A tryptophan on a helix lay beside the edge of a β-sheet in the target, a condensation domain-containing protein from Actinomycetes, and a 64-residue minibinder was modelled against this site. Nothing was assayed: all structures and all effects on binding were computed.

Target sequence: MGLDFAVLTDAVQALVDHHDALRARLEDAPKPRLVVPEPGELRASALLRRVDATGLEGDELRALVGEQMASAVGRLDPYAGVMVQVVWFDRGSAVSGRLLIVVDHLVVDGVSWRVLLPDLAGAYAGLAGGRGAGLDPVPTSFRHWARELAAEAGGEERLA

Starting binder: MKKFKKHEAIIVDVDNNFKPLAYIRAKPKSKDDKYYVLEVYDIETGKIIMTIYFDENGEIIEIQ

The two are predicted to dock like this:
Amino acid sequence: MGLDFAVLTDAVQALVDHHDALRARLEDAPKPRLVVPEPGELRASALLRRVDATGLEGDELRALVGEQMASAVGRLDPYAGVMVQVVWFDRGSAVSGRLLIVVDHLVVDGVSWRVLLPDLAGAYAGLAGGRGAGLDPVPTSFRHWARELAAEAGGEERLA
Amino acid sequence: MKKFKKHEAIIVDVDNNFKPLAYIRAKPKSKDDKYYVLEVYDIETGKIIMTIYFDENGEIIEIQ
Repeated sequence: MGLDFAVLTDAVQALVDHHDALRARLEDAPKPRLVVPEPGELRASALLRRVDATGLEGDELRALVGEQMASAVGRLDPYAGVMVQVVWFDRGSAVSGRLLIVVDHLVVDGVSWRVLLPDLAGAYAGLAGGRGAGLDPVPTSFRHWARELAAEAGGEERLA
Repeated sequence: MKKFKKHEAIIVDVDNNFKPLAYIRAKPKSKDDKYYVLEVYDIETGKIIMTIYFDENGEIIEIQ
């Protein structure tokens, strides 16, 4: 029956609170490092846009999608802590909507689409069903990973 | 092109459990070209299904 925008917002919130890479910020301290705010500080409402695409087809829809892709990429800024942008193309109840997810390349170095997409889908389904997102906030271990990333120009690992 | 931002992007089908449908690759323009390109690939076929050309200001010039 289409997407519930409030539920999607909560699902994206759960996703960024769980995956530290999605809320990391670059700093050019003595050496580059990723700094991670606490869960809840990055608000999903600042990362998510609903775009009304109801009744658009063909070239009009393509133009809107292209514009929104470019705009979403332009909003990425790892130095400002903007590692992800999510755009919901809402096509109304009769036509399936689309979700565009754009991430800075550093995100996929830390977590793959094969993890992110099932986590998002599961969080949405759980929240829509009243069972919660099923994703716990990440503990302080990501702060430690961020320091190790700066030391790891050569690839020390983090196990989840 | 003002700032090429290395990124990854994907489009999913919301009504089908967020099934991946397409991925987007940003292609930096060649040297004398003042445009950049977003290429949208169908995940199932691997073929480009949309190419979007932009000017230096981020305005769409053409969609293929």

The binder's first strand paired with target L99, I101 and V103, beside the tryptophan, W113. Its later strands covered the target helix running from R62 to R75. Each mutant was made from, and compared with, the reference, the highest-ranking binder up to that point.

The mutant H7R, I24E ranked lower than the starting binder. Arginine 7 kept target V73 and reached L76 but lost V102, while glutamate 24 still lay against target M69. Both put charge beside nonpolar side chains, a plausible cost.

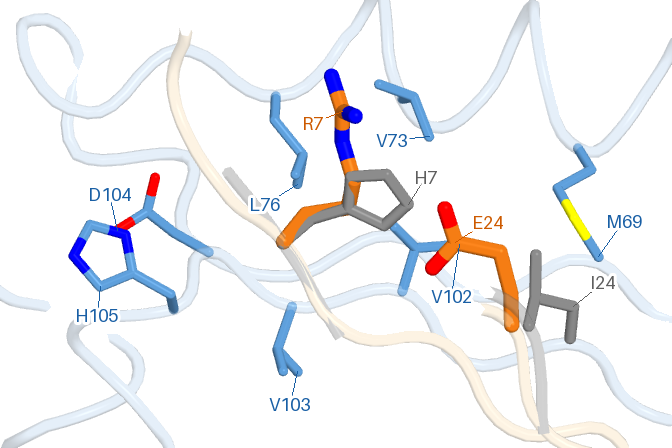
H7R and I24E near target M69, V73, L76 and V102, with old side chains gray, new ones orange and target residues blue. Each close-up shows one of several predicted models, with close polar atoms joined by dashes; some don't hold up in repeat predictions, and the text doesn't count them.

K6R with D13V came out behind in the prediction. Valine 13 could form neither the aspartate's salt bridge to target R98 nor its hydrogen bond to S96. The binder also shifted, and loop residue 6 lost its backbone bonds to target H105.

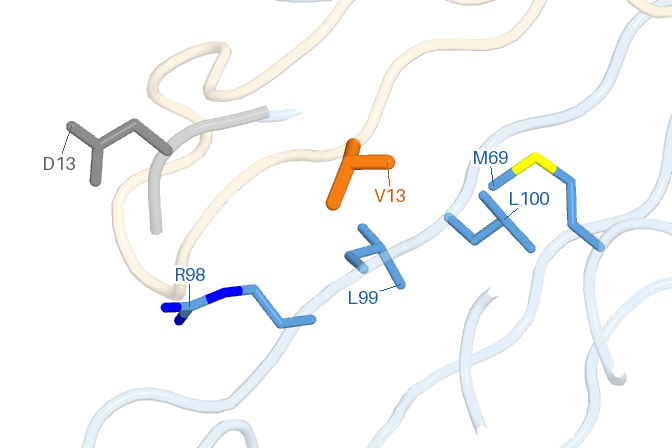
D13V near target R98 and L99, with the old binder laid onto the new pose.

M1L with H7I was predicted to be advantageous. Binder residue 1 had no persistent contact in either form. Isoleucine 7 kept target V73 and V102 and added L76, so a better fit to this nonpolar patch was the likelier cause. The mutant became the reference.

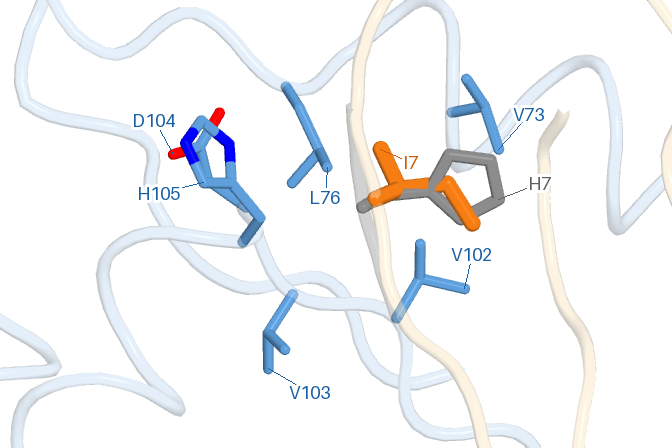
H7I among target V73, L76 and V102.

E8D with D15A was predicted to be tolerated, with no clear gain. The shorter acid preserved the hydrogen bond to target W113 and the pairing with V103. Loop residue 15 bonded to target S96 through its backbone, which alanine could do as well.

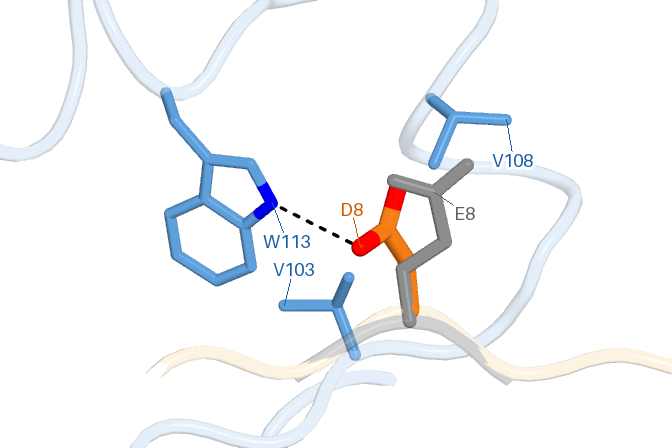
E8D beside target V103, V108 and W113.

The mutant K6I, V40L was expected to be a weaker binder. Isoleucine 6 stayed paired with target H105 but lost a further hydrogen bond to it. On the third strand, leucine 40 only grazed target M69 and binder L38 lost touch with it, perhaps leaving the methionine poorly covered.

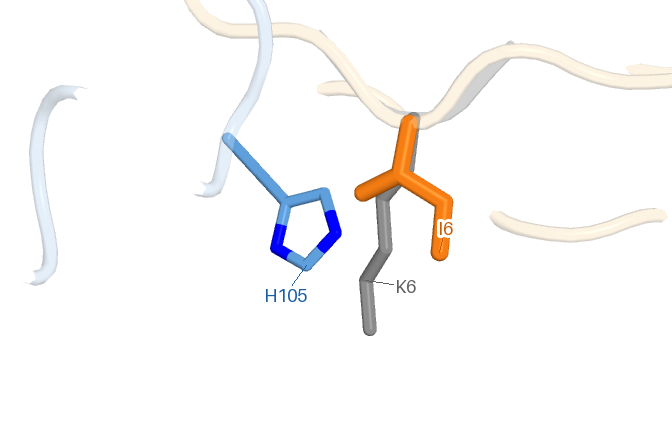
K6I next to target H105.

I7V with P20A ranked far lower. Valine 7 reached the same target residues as isoleucine, though with less bulk, and alanine 20 on the second strand largely withdrew from target L117. Looser packing or the loss of proline's rigidity may have mattered, but the contacts hardly explained so large a drop.

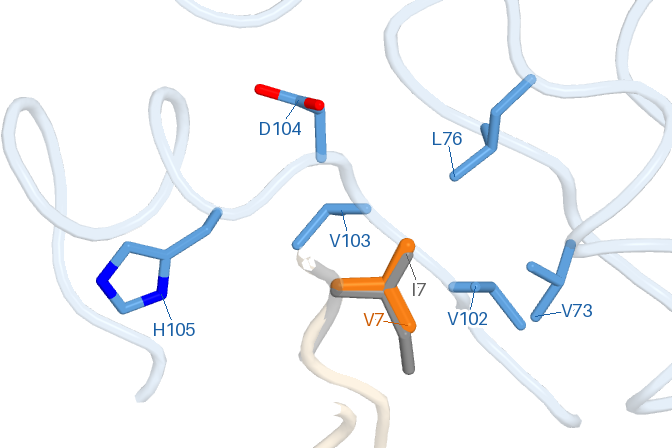
I7V against target V73, L76 and V102.

K6S with V14E came out level in the prediction. Serine 6 retained the pairing with target H105. In the loop after the first strand, glutamate 14 gave up contact with target R98 but hydrogen-bonded to W88 and the backbone of G2 and G97, which may have offset the loss.

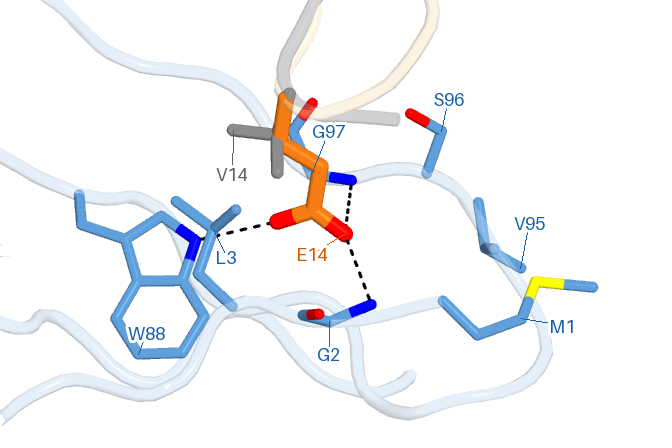
V14E near target G2, L3, W88 and G97.

F18P with F54G was predicted to be severely damaging. The ring of F18, on the second strand, had lain among target L3, L99, L120, A121 and Y124; proline merely brushed A121. Glycine 54, on the fourth strand, lost target A70. Both replacements suit β-strands poorly, so the fold may have suffered along with the packing.

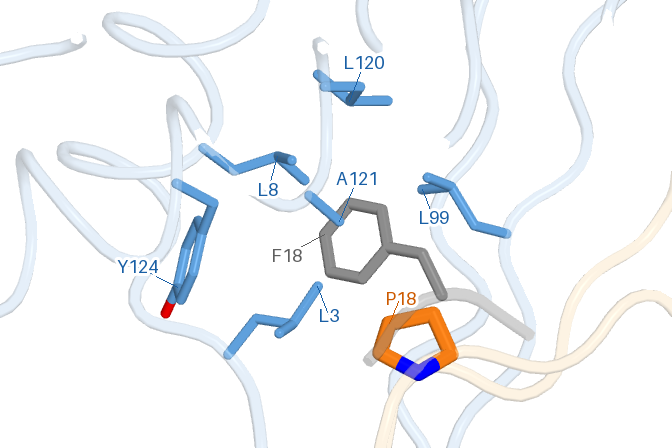
F18P facing target L3, L99, L120, A121 and Y124.

The mutant K6T, D13L fell far behind in the prediction. Threonine 6 kept the same contacts with target H105 as the tolerated serine, which cast suspicion on residue 13. Leucine there touched target S96 and R98 without the hydrogen bond or salt bridge. Elsewhere, the binder lost its backbone bonds to target R62.

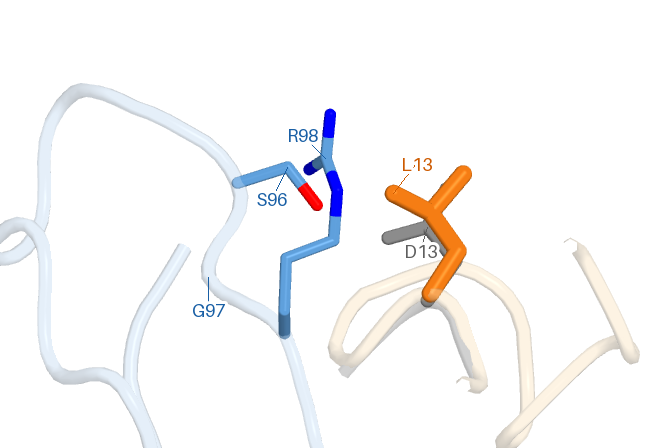
D13L beside target S96 and R98.

E8A with I49V ranked about level with the reference. Alanine 8 lost target V108 and the hydrogen bond to W113, suggesting that these added little. The backbone bonds from residue 8 to target V103 and from residue 49 to target R62 survived.

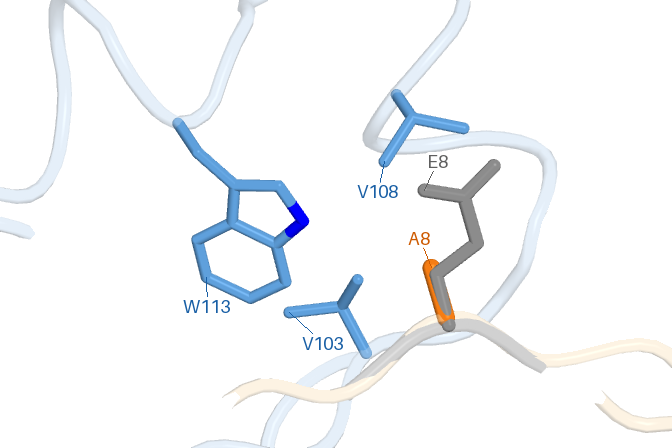
E8A near target V103, V108 and W113.

A9Y with V14F was expected to be a much weaker binder. Tyrosine 9 extended beyond target V102 to M69 and V73, yet binder K5 lost its hold on target V73 and L76. Phenylalanine 14 reached target L99 but lost the backbone pairing with G97. The rings probably crowded both ends of the paired strand.

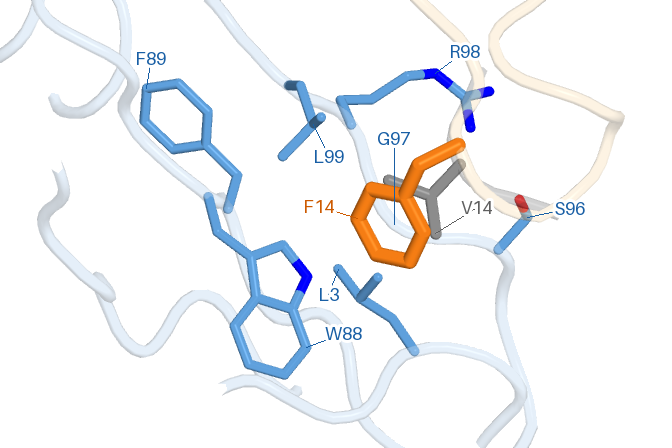
V14F among target L3, G97, R98 and L99.

V12M with M50L was predicted to be damaging. Methionine 12 added target I101 to L99 and L117, while binder I10 lost that same I101. On the fourth strand, leucine 50 lost target V65, and neighbouring I49 lost its bond to target R62. A poorer fit against that helix was one possible cause.

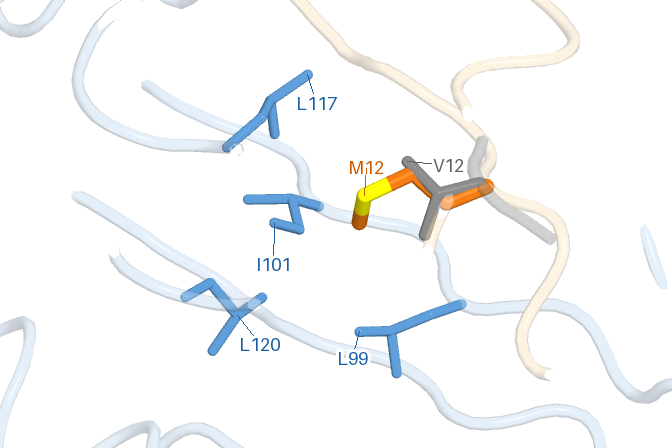
V12M near target L99, I101 and L117.

D15P with F54N left the predicted ranking essentially unchanged. Proline 15, lacking an amide hydrogen, lost the backbone bond to target S96 and rested against target M1 and L3 instead. Asparagine 54 scarcely reached target A70, so the aromatic ring there appeared dispensable.

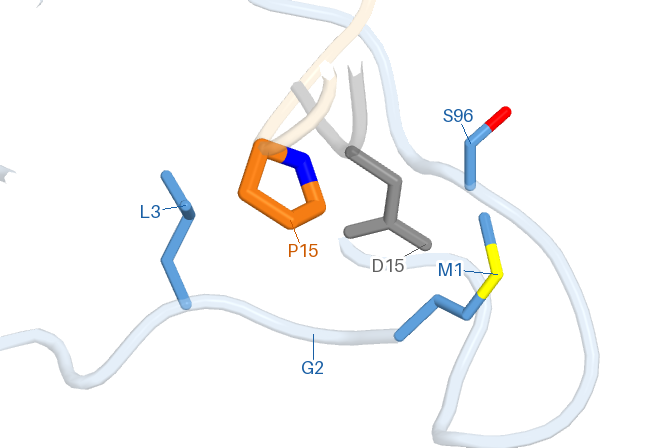
D15P beside target M1, L3 and S96.

V14A with F18L was predicted to be tolerated, though no better. Alanine 14 kept all of valine's contacts, including the pairing with target G97. Leucine 18 held only target L120 and A121, suggesting that partial nonpolar cover sufficed where proline had offered almost none.

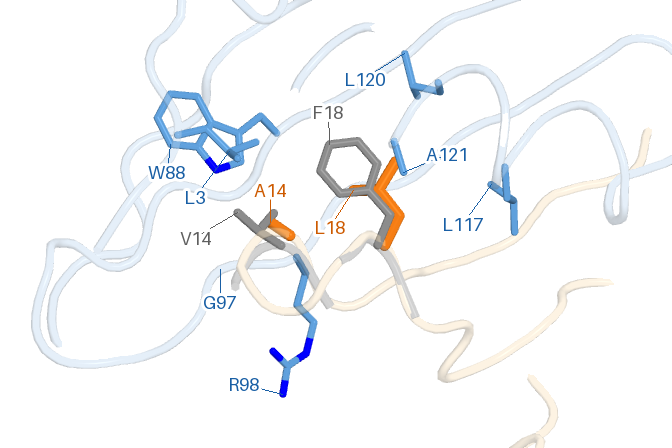
V14A and F18L near target L3, G97, L120 and A121.

The mutant V12L, F54L came out ahead in the prediction. Leucine 12 kept valine's partners, target L99 and L117, and leucine 54 made only slight contact with target A70. Leucine may have filled the space at 12 more snugly, but no new contact explained the gain. Both mutations passed into the reference.

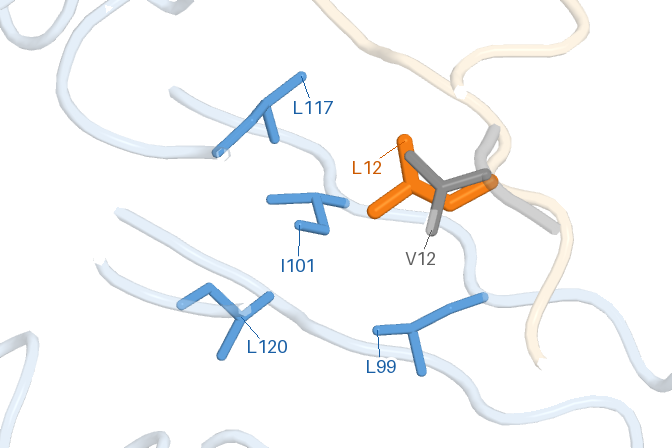
V12L against target L99 and L117.

I52E with Q64E ranked much lower. Isoleucine 52, on the fourth strand, had covered target G66 and M69, and the terminal glutamine's backbone had bonded to target R62. Neither glutamate held any lasting contact. A carboxylate was probably ill suited to the nonpolar helix surface opposite residue 52.

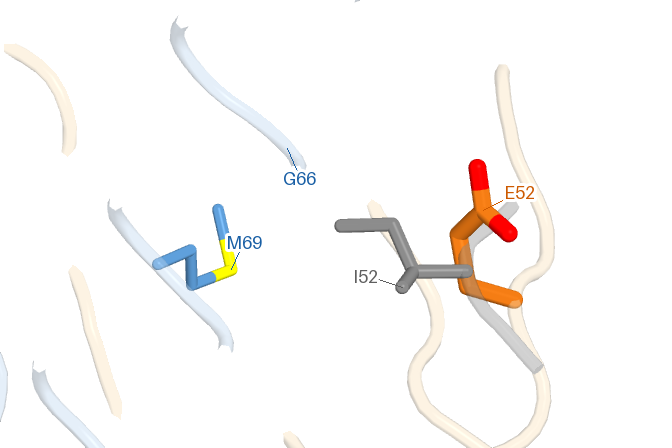
I52E opposite target G66 and M69.

A9G with K27R came out about even in the prediction. Glycine 9 loosened the contact with target V102, apparently at little cost, and binder residue 27 stayed off the interface as either base.

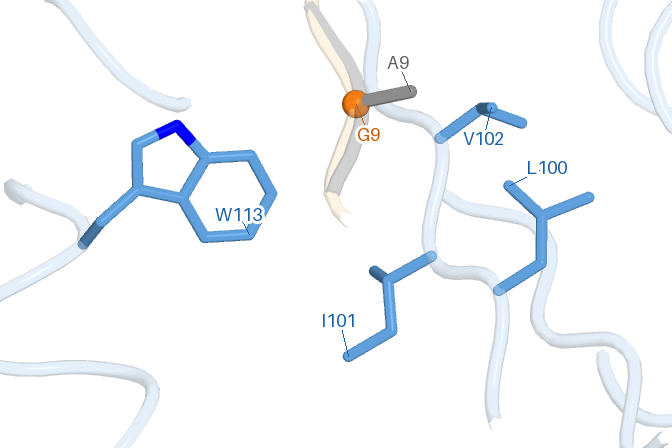
A9G near target I101, V102 and W113.

The highest-ranking design carried M1L, H7I, V12L and F54L, and was expected to be a stronger binder than the start, with a confidently predicted interface.

Final binder: LKKFKKIEAIILDVDNNFKPLAYIRAKPKSKDDKYYVLEVYDIETGKIIMTIYLDENGEIIEIQ

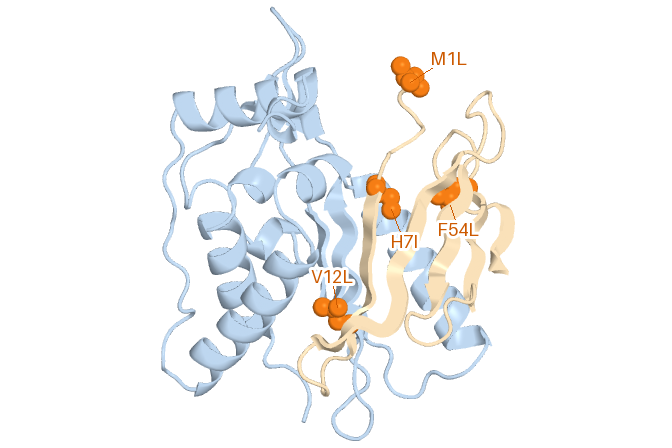
The final complex, with the target pale blue, the binder pale orange and side chains that differ from the start as orange spheres.

Because mutations came in pairs, the preferences at single positions remained inferences. The predictions favored a binder that extended the target's sheet, with backbone bonds from residues 6, 8, 10, 12 and 14 to target H105, V103, I101, L99 and G97. Along that strand they favored isoleucine at 7 against target V73, L76 and V102, a small residue at 9, leucine at 12 against target L99 and L117, and aspartate at 13 for target R98. Beyond it, they favored phenylalanine or leucine at 18, proline at 20, and nonpolar cover for the target helix around M69 from binder I24, V40, M50 and I52, with leucine at 54. Positions 8 and 15 accepted varied side chains. The changes to avoid, as modelled, were charge at 7, 24 or 52, aromatic bulk at 9 and 14 together, loss of the acid at 13, and proline or glycine in place of the large strand residues at 18 and 54.